User: The most distinctive residue of this site is a tryptophan near the end of a target helix, surrounded mostly by leucines and arginines. The target is an acyltransferase from Alphaproteobacteria, and the binder is a 94-residue minibinder made of helices. What holds the two together at the start?
Target sequence: MPVLRTRLRTSLVSLRRLYLVKVWGMDIHPDTLISLKVNLDRSYPKGIHIGEGTAISFDAVVLTHDFVRGMHVDTYVGKFCQIGARSIIMPGLKVGDHCVIGAGTVVTKDVPPNSLVVGNPGRILRKNIKTGYWGKVLDKGEPADAE
Starting binder sequence: DEERLERLLEGFDLRGIFRVGLKAARKARRRGLSLPEGADIAWELLSEAAEEAIEEAGDDEEEVEEAARRINEAFKDLENSPEFERRLDRRLEQ

The predicted pose of the binder on its target:
């Protein structure tokens, strides 16, 4: 029964989120879906900010320590985002609400809301997208033909 | 047997997780890690066992119950497992 398997996964995900919030002090909204194998930077855990309705897929990385500058920085992932598997959010960045970060993307600059970002370094591929819960794409927007 | 499945799923309650995680974290602290760093080792192992068990499970009740049992077993006596010791040693070498 897919309902039972889903309940098992959801329970473990919720329990891990509680651990990250209560033990590490991370700012994670309770209505998020963060895969069990996501790497949230322990160097400055209070700098992790993840908004409502956002899903983060396995092996994604969110950094809060800028090793080059030797600084702890706040990193923000907005509401209703989809953060793709094995992607990296570099330290100190703000990913706006309703964004989709493609699998394997390395985000090196702030991301305006309603953007699809792909690649390494990440580039905005589409703009004015719309998403719902877990970053589900509801409107693909239009190409972001910027250089 | 819904009650049995619910008892298996409740084996992941905060009280049980806290106890096992605390034992692992305290062992790691005696070796030189902070308590949260030690708890992270426990969560790494739980997460890996959970993902493997859930991915291998089919959709029927028996397979889901078996997945839950495997996850509970991975959590049982975690601080004495060879894999915990390897991860602890690796972190202490850094």
């Amino acid at each position: 029964m897919p309902v039972l398997r889903t309940r098992l996964r959801t329970s473990l995900v919720s329990l891990r989120r509680l651990y990250l919030v209560k033990v590490w002090g991370m700012d994670i909204h309770p209505d998020t879906l963060i895969s069990l194998k996501v790497n949230l930077d322990r160097s400055y855990p209070k700098g992790i900010h993840i908004g409502e309705g956002t899903a983060i897929s396995f092996d994604a990385v969110v950094l809060t320590h800028d090793f080059v500058r030797g600084m702890h920085v706040d990193t923000y992932v907005g509401k209703f985002c989809q953060i793709g598997a094995r992607s990296i959010i570099m330290p100190g960045l703000k990913v706006g609400d309703h964004c989709v970060i493609g699998a394997g993307t390395v985000v090196t600059k702030d991301v305006p809301p309603n953007s699809l970002v792909v690649g390494n370094p990440g580039r905005i591929l589409r703009k004015n997208i719309k998403t719902g819960y877990w970053g589900k794409v509801l409107d693909k927007g239009e190409p972001a033909d910027a250089e | 047997d819904e009650e049995r499945l619910e008892r298996l799923l409740e084996g992941f309650d905060l009280r049980g997780i806290f106890r096992v995680g605390l034992k692992a974290a305290r062992k790691a602290r005696r070796r030189g890690l902070s308590l949260p760093e030690g708890a992270d080792i426990a969560w790494e192992l739980l997460s890996e066992a959970a993902e493997e068990a859930i991915e291998e499970a089919g959709d029927d009740e028996e397979e889901v119950e078996e997945a839950a049992r495997r996850i509970n077993e991975a959590f049982k006596d975690l601080e004495n497992s060879p894999e915990f010791e390897r991860r602890l040693d690796r972190r202490l070498e850094q």

Expert: That tryptophan is the target's Trp24. The binder's Asp40, on its third helix, hydrogen-bonds to it and to the target's Tyr19, and forms a salt bridge with the target's Arg42. Further along the same helix, the binder's Trp43 lies against the target's Leu15, Arg16 and Tyr19, and Ile54 reaches Arg5, Leu8 and Arg9. Structures and binding effects alike are computed here, not measured in a laboratory, so whether any of these designs really binds is unknown.

User: The first trial puts phenylalanine in place of Gly11, alanine in place of Gly16 and serine in place of Ala57. Gly11 is on the binder's first helix and touches nothing steadily. What happens?

Expert: Together, the three mutations are predicted to be advantageous, and they enter the template. Phe11 now covers the target's Leu4, Arg7 and Leu8, where glycine had no side chain to offer. That added greasy surface probably helps, though the trial can't isolate it. Ala16 still makes no steady contact, and residue 57, in a loop, keeps its backbone hydrogen bond to Arg5. Elsewhere, the binder's Arg4 gains a salt bridge with the target's Asp31.

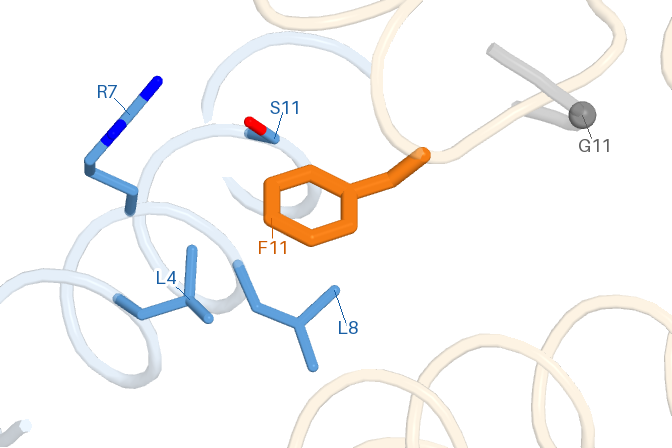
Phenylalanine in place of the binder's Gly11, with the new side chain orange, the old one gray and the target's Leu4, Arg7, Leu8 and Ser11 blue. Here and below, any dashes link polar atoms that lie close in one sampled model; some don't hold up in repeat predictions, and the text doesn't count them.

User: Next, alanine in place of Pro36 and methionine in place of Ile71. Pro36 sits on the third helix against the target's Val23 and Trp24, and Ile71 on the fourth against Leu8. Can both be trimmed or swapped?

Expert: The pair is predicted to be damaging, so the template keeps Pro36 and Ile71. Ala36 still meets Trp24 but loses Val23, and Met71 only grazes Leu8. Alanine's smaller side chain may leave Val23 less well covered, but the two mutations' shares can't be separated.

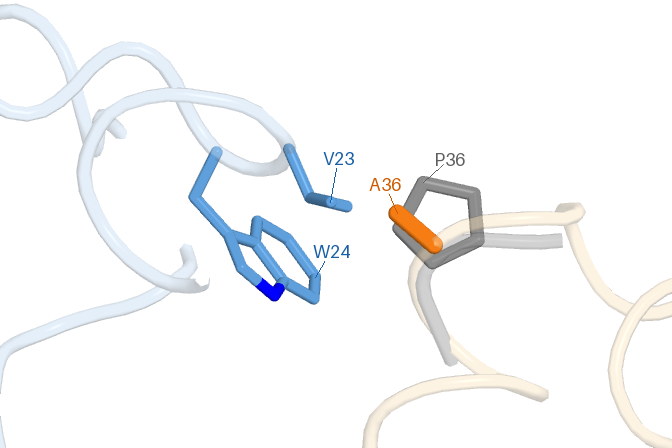
Alanine in place of the binder's Pro36, beside the target's Val23 and Trp24.

User: The third trial puts phenylalanine in place of Leu35 and serine in place of Ala68. Leu35 is next to Pro36 but has no steady contact, while Ala68, on the fourth helix, just brushes Leu8. Does either matter?

Expert: As a pair they are predicted to be advantageous, and the template takes both. Phe35 now rests against the target's Val23, while Ser68 brushes Leu8 much as alanine did. The larger hydrophobic side chain at 35 is a plausible source of the gain, but it isn't tested alone. The contacts nearby also shift: Asp59 exchanges its salt bridge with Arg5 for a hydrogen bond to the backbone of Val3.

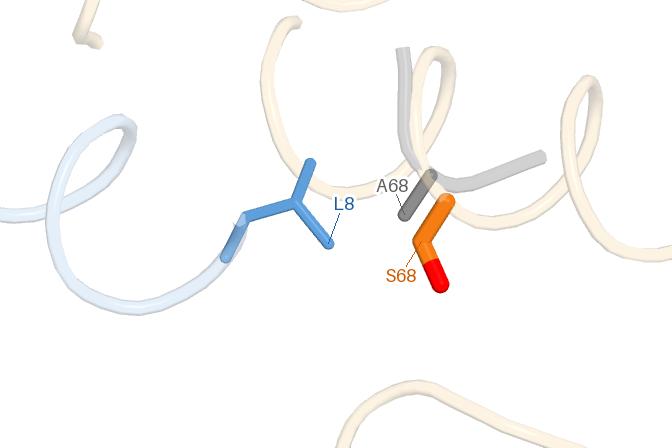
Serine in place of the binder's Ala68, near the target's Leu8.

User: Now valine in place of Phe35, isoleucine in place of Asp40 and phenylalanine in place of Glu51, all on the third helix. Glu51 has a salt bridge with the target's Arg9. Can this helix become greasier?

Expert: This trio is predicted to be strongly damaging, and the template stays as it is. The model doesn't settle on a reliable position for the variant, so its new contacts can't be read. What is at stake is clearer: Asp40's polar links to Tyr19, Trp24 and Arg42, and Glu51's to Arg9. Isoleucine and phenylalanine carry no charge to replace them, which is a likely but unproven part of the loss.

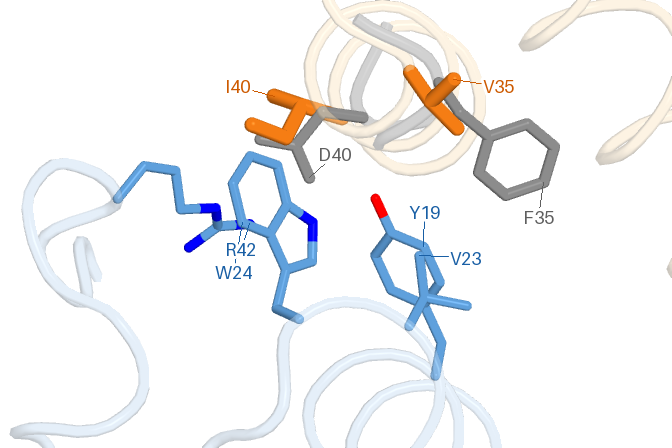
Isoleucine in place of the binder's Asp40 and valine in place of Phe35, around the target's Tyr19, Val23, Trp24 and Arg42.

User: What about phenylalanine in place of Ser57, alone? The loop residue's known contact is its backbone hydrogen bond to Arg5.

Expert: This mutation is predicted to be damaging, so Ser57 remains in the template. The backbone hydrogen bond survives, so its loss can't be the explanation. Instead, the binder's Val64 loses Arg5 and Leu8, and Phe11 loses Ser11. The bulky ring may push its surroundings out of place.

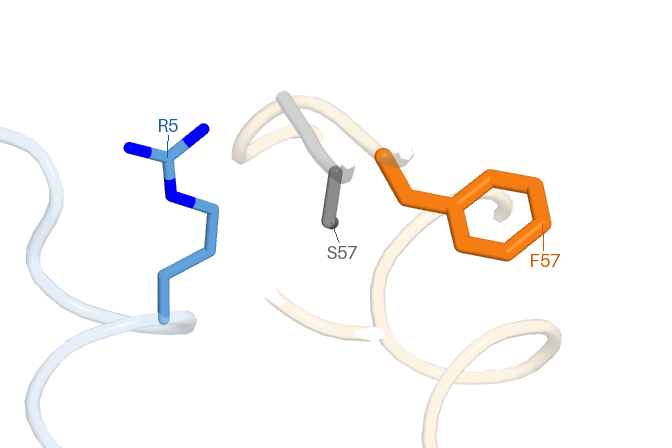
Phenylalanine in place of the binder's Ser57, near the target's Arg5.

User: The sixth trial brings methionine in place of Ala39, tryptophan in place of Ser47 and tryptophan in place of Asp60. Ala39 touches Tyr19, Ser47 touches Leu36, and Asp60 lies in a loop at the edge of Leu4. Is there room for more bulk?

Expert: The combination is predicted to be badly damaging, and none of it is kept. Trp47 does gain Leu12 while holding Leu36, and Met39 stays on Tyr19. Yet Glu51 loses Leu36, Ser57 loses its hydrogen bond to Arg5, and Asp59 loses its bond to the Val3 backbone. Crowding by large side chains could be responsible, though not traceably to one of them.

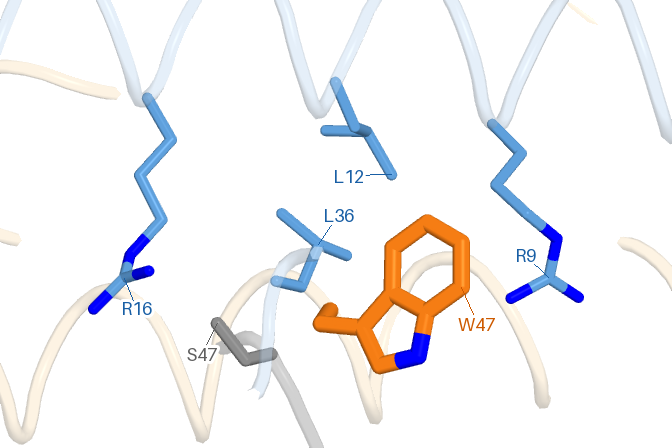
Tryptophan in place of the binder's Ser47, among the target's Arg9, Leu12, Arg16 and Leu36.

User: Then phenylalanine in place of Leu8 and leucine in place of Phe11, which moves the ring along the first helix. The binder's Leu8 lies on the target's Leu15. Is that an even trade?

Expert: It is predicted to be damaging, and the template keeps Leu8 and Phe11. Phe8 adds the target's Ser11 to Leu15, but Leu11 keeps only the target's Leu8, giving up Arg7 and Ser11. The smaller side chain probably covers less at position 11; the trial doesn't say which swap costs more.

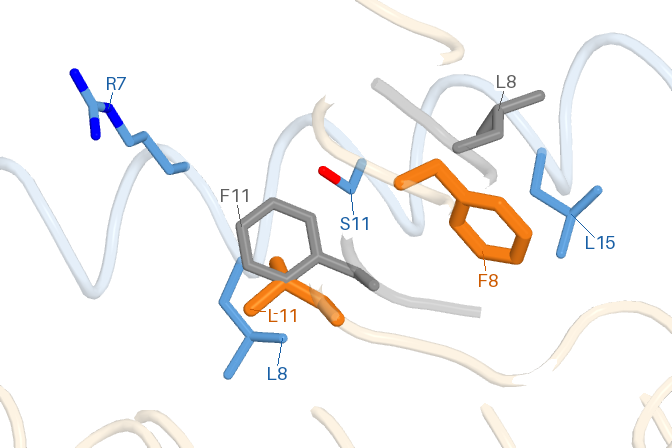
Leucine in place of the binder's Phe11 and phenylalanine in place of its Leu8, near the target's Arg7, Leu8, Ser11 and Leu15.

User: Next, aspartate in place of Phe11 and phenylalanine in place of Trp43. Does a charge work where the ring sat?

Expert: Both together are predicted to be severely damaging, leaving the template unchanged. Asp11 finds a hydrogen bond to the target's Ser11 but loses Arg7. Phe43 keeps Leu15 and Tyr19 and loses Leu12 and Arg16. A small charged group beside Leu8 is a poor substitute for a hydrophobic ring, which may account for some of the drop; the smaller ring at 43 may add to it.

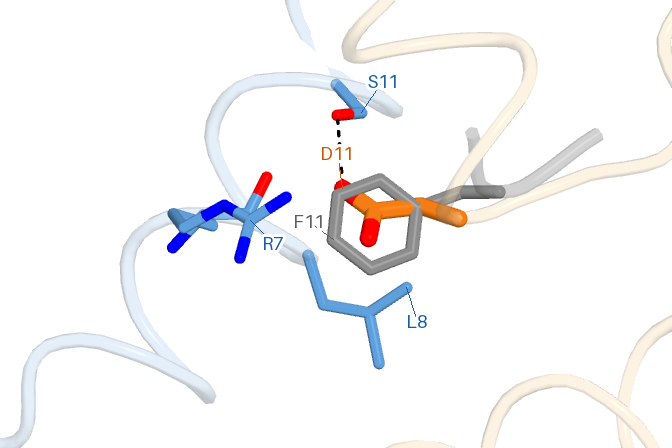
Aspartate in place of the binder's Phe11, facing the target's Arg7, Leu8 and Ser11.

User: Tyrosine in place of Glu51 comes next, by itself. Does losing the salt bridge with Arg9 show?

Expert: Hardly: the mutation is predicted to be tolerated, with no clear change, and Glu51 stays in the template. Tyr51 makes no steady contact, so both Arg9 and Leu36 are lost. Asp59 regains its salt bridge with Arg5, which may offset this, although it gives up bonds to the backbones of Val3 and Leu4.

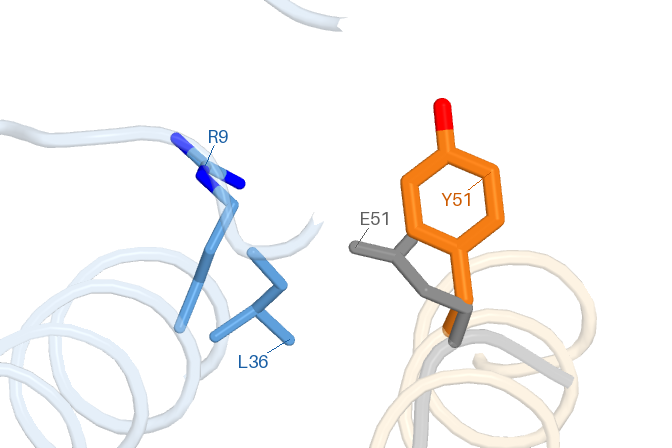
Tyrosine in place of the binder's Glu51, near the target's Arg9 and Leu36.

User: The tenth trial has glutamine in place of Phe11 and proline in place of Ala67, in the fourth helix. Is an uncharged polar side chain better suited to position 11?

Expert: The pair is predicted to be heavily damaging, and the template is not altered. Gln11 has no steady contact, whereas Phe11 meets Arg7, Leu8 and Ser11. Pro67 touches Leu8 more firmly than alanine did, but proline tends to disrupt helices, so it may share the blame.

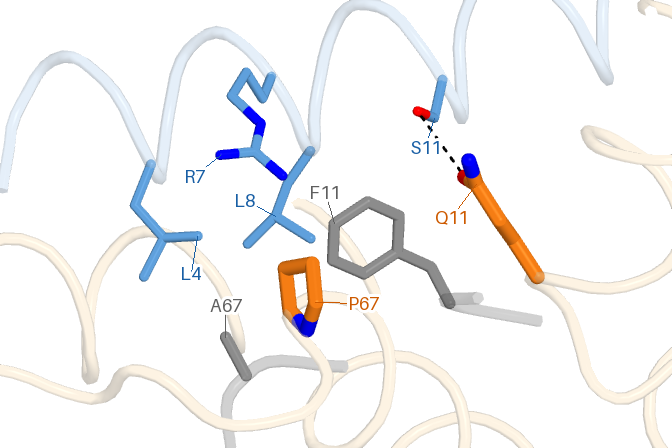
Glutamine in place of the binder's Phe11 and proline in place of its Ala67, by the target's Leu4, Arg7, Leu8 and Ser11.

User: Now methionine in place of Phe12, glutamate in place of Asp40 and aspartate in place of Ser57. Phe12 is a loop residue set among the target's Leu8, Ser11, Leu12 and Leu15. Do these gentler swaps hold?

Expert: As a set they are predicted to be very damaging, and the template keeps all three original residues. No dependable position emerges for the variant, so the contacts can't explain the result. Phe12's aromatic surface is one thing given up, but the blame can't be assigned.

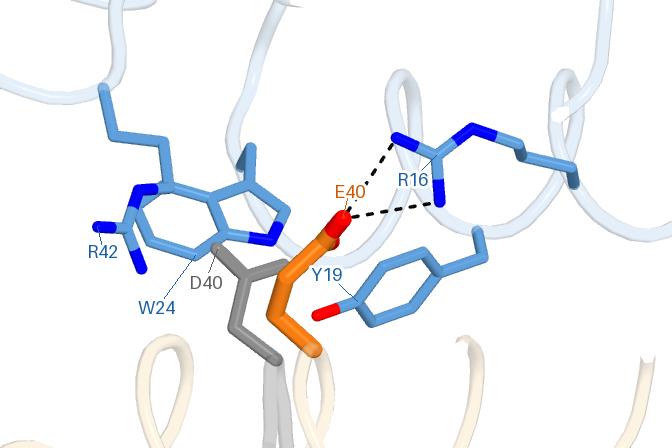
Glutamate in place of the binder's Asp40, near the target's Arg16, Tyr19, Trp24 and Arg42.

User: Glutamine in place of Ser47 is tried alone. Does a longer polar side chain suit this spot by Leu36?

Expert: It is predicted to be advantageous, and Gln47 joins the template. It still lies against Leu36 and adds a side-chain hydrogen bond to that residue's backbone. Glutamine's length and polarity probably make this possible. The gain comes despite Ala39 losing Tyr19 and Asp40 losing its hydrogen bond to Trp24.

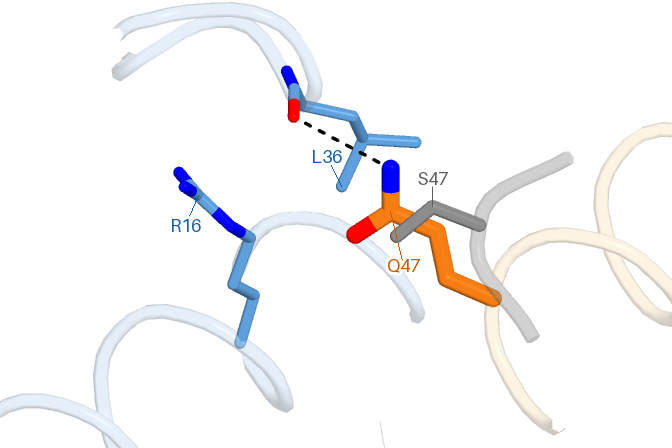
Glutamine in place of the binder's Ser47, near the target's Arg16 and Leu36.

User: The next trial puts methionine in place of Asp1, leucine in place of Glu2 and valine in place of Gly38. None of the three original residues touches the target steadily. Does anything change?

Expert: The three are predicted to be tolerated, with no real difference, so the template goes on without them. None of the new residues reaches the target either, which fits the flat result. A few contacts appear elsewhere, such as Ala39 on Tyr19, without a visible benefit.

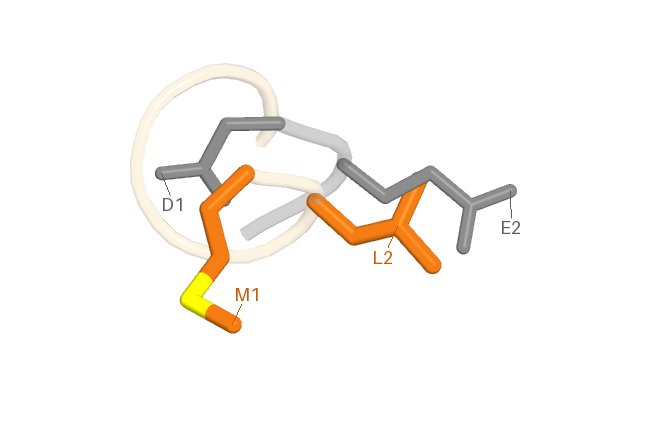
Methionine in place of the binder's Asp1 and leucine in place of its Glu2, with no target residue close enough to show.

User: What if the charge flips, with glutamate in place of Arg4, alongside aspartate in place of Glu55? Arg4 pairs with Asp31 but sits near Arg17, a like charge.

Expert: Predicted to be tolerated, the pair leaves binding about level, and the template keeps Arg4 and Glu55. Glu4 gives up Asp31 and Pro30 but forms a salt bridge with Arg17, and Asp55 gains one with Arg9. One set of opposite-charge pairs seems to replace another.

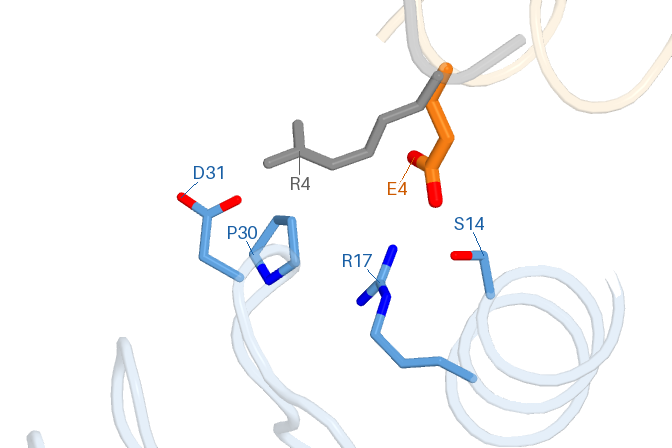
Glutamate in place of the binder's Arg4, among the target's Ser14, Arg17, Pro30 and Asp31.

User: Tyrosine in place of Glu51 returns, now with Gln47 in the template. Is the answer the same?

Expert: No, here it is predicted to be damaging, and Glu51 stays. Tyr51 only skims Leu36, Trp43 loses Leu12, and Ile54 loses Arg5. Gln47 gains a hydrogen bond to Arg16 and Glu55 a salt bridge with Arg9, yet these don't make up for it. The mutation's effect seems to depend on its neighbors; the contacts don't settle why.

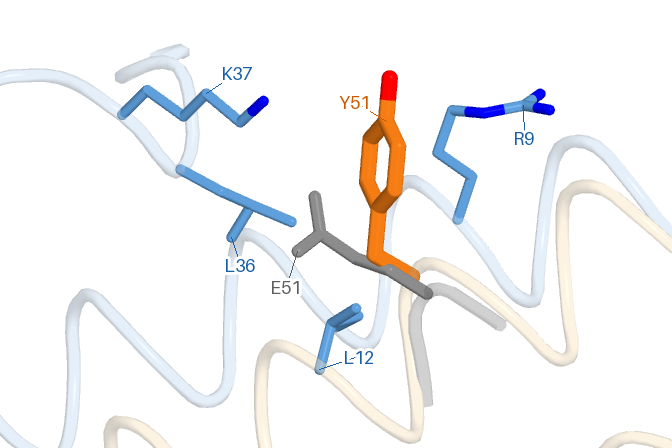
Tyrosine in place of the binder's Glu51 beside Gln47, with the target's Arg9, Leu12, Leu36 and Lys37.

User: Last, glutamate in place of Asp40, this time alone. Does the longer acid still reach its partners?

Expert: It does, and the mutation is predicted to be tolerated, about equal to the template, which keeps Asp40. Glu40 holds the backbone hydrogen bond to Tyr19 and the salt bridge with Arg42, and its side chain bonds to both Tyr19 and Trp24. Keeping the negative charge is the likely reason so little changes.

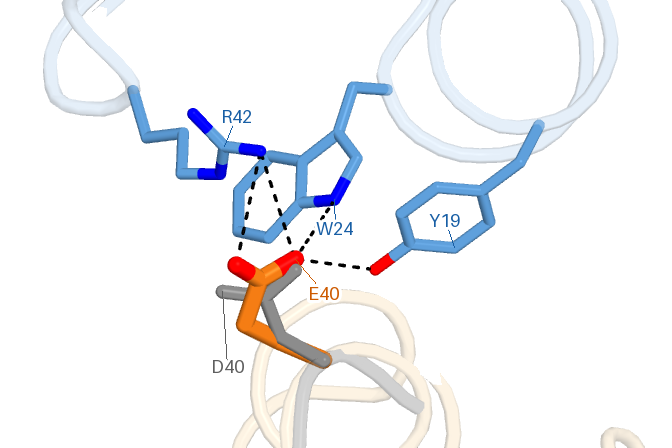
Glutamate in place of the binder's Asp40, near the target's Tyr19, Trp24 and Arg42.

User: Which design stands at the end?

Expert: The best is the template formed when Gln47 came in. It carries Phe11, Ala16, Phe35, Gln47, Ser57 and Ser68, and is predicted to bind far better than the start.
Final binder sequence: DEERLERLLEFFDLRAIFRVGLKAARKARRRGLSFPEGADIAWELLQEAAEEAIEESGDDEEEVEEASRRINEAFKDLENSPEFERRLDRRLEQ

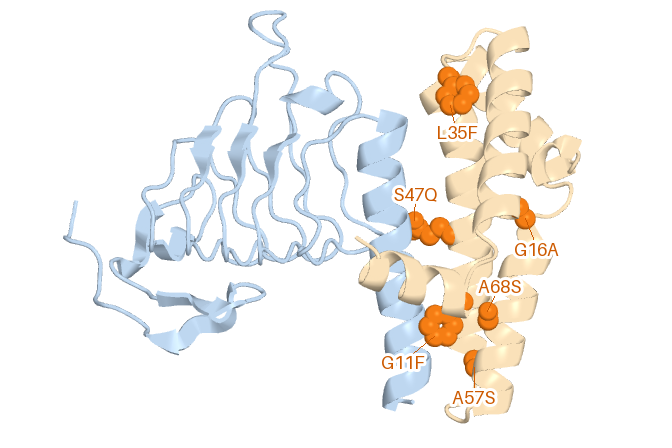
The whole final complex, with the target pale blue, the binder pale orange and the side chains that differ from the start as orange spheres.

User: What, then, does this target want from a binder?

Expert: The predictions favor hydrophobic side chains over its leucine-rich helices, framed by polar groups that answer its arginines and exposed backbone. Position 11 favors phenylalanine: leucine, aspartate and glutamine all come out worse, though each arrives with a second mutation. Phe12 and Trp43 cover the same leucines and look worth keeping, but neither is tested alone.

Near Trp24, position 40 favors an acid that can serve Tyr19 and Arg42. Aspartate and glutamate do about equally well there, while isoleucine fails only in a group. Pro36 and Phe35 seem useful against Val23 and Trp24, with the same caution about paired mutations. At 47, glutamine is favored over serine, in a trial of its own. Glu51 is the safer choice beside Gln47, although tyrosine is tolerated beside Ser47. Position 4 seems to accept either charge, since each finds an opposite partner.

What to avoid is bulk in the loop at 57, where phenylalanine alone is predicted to be damaging, and, more tentatively, several large side chains added at once.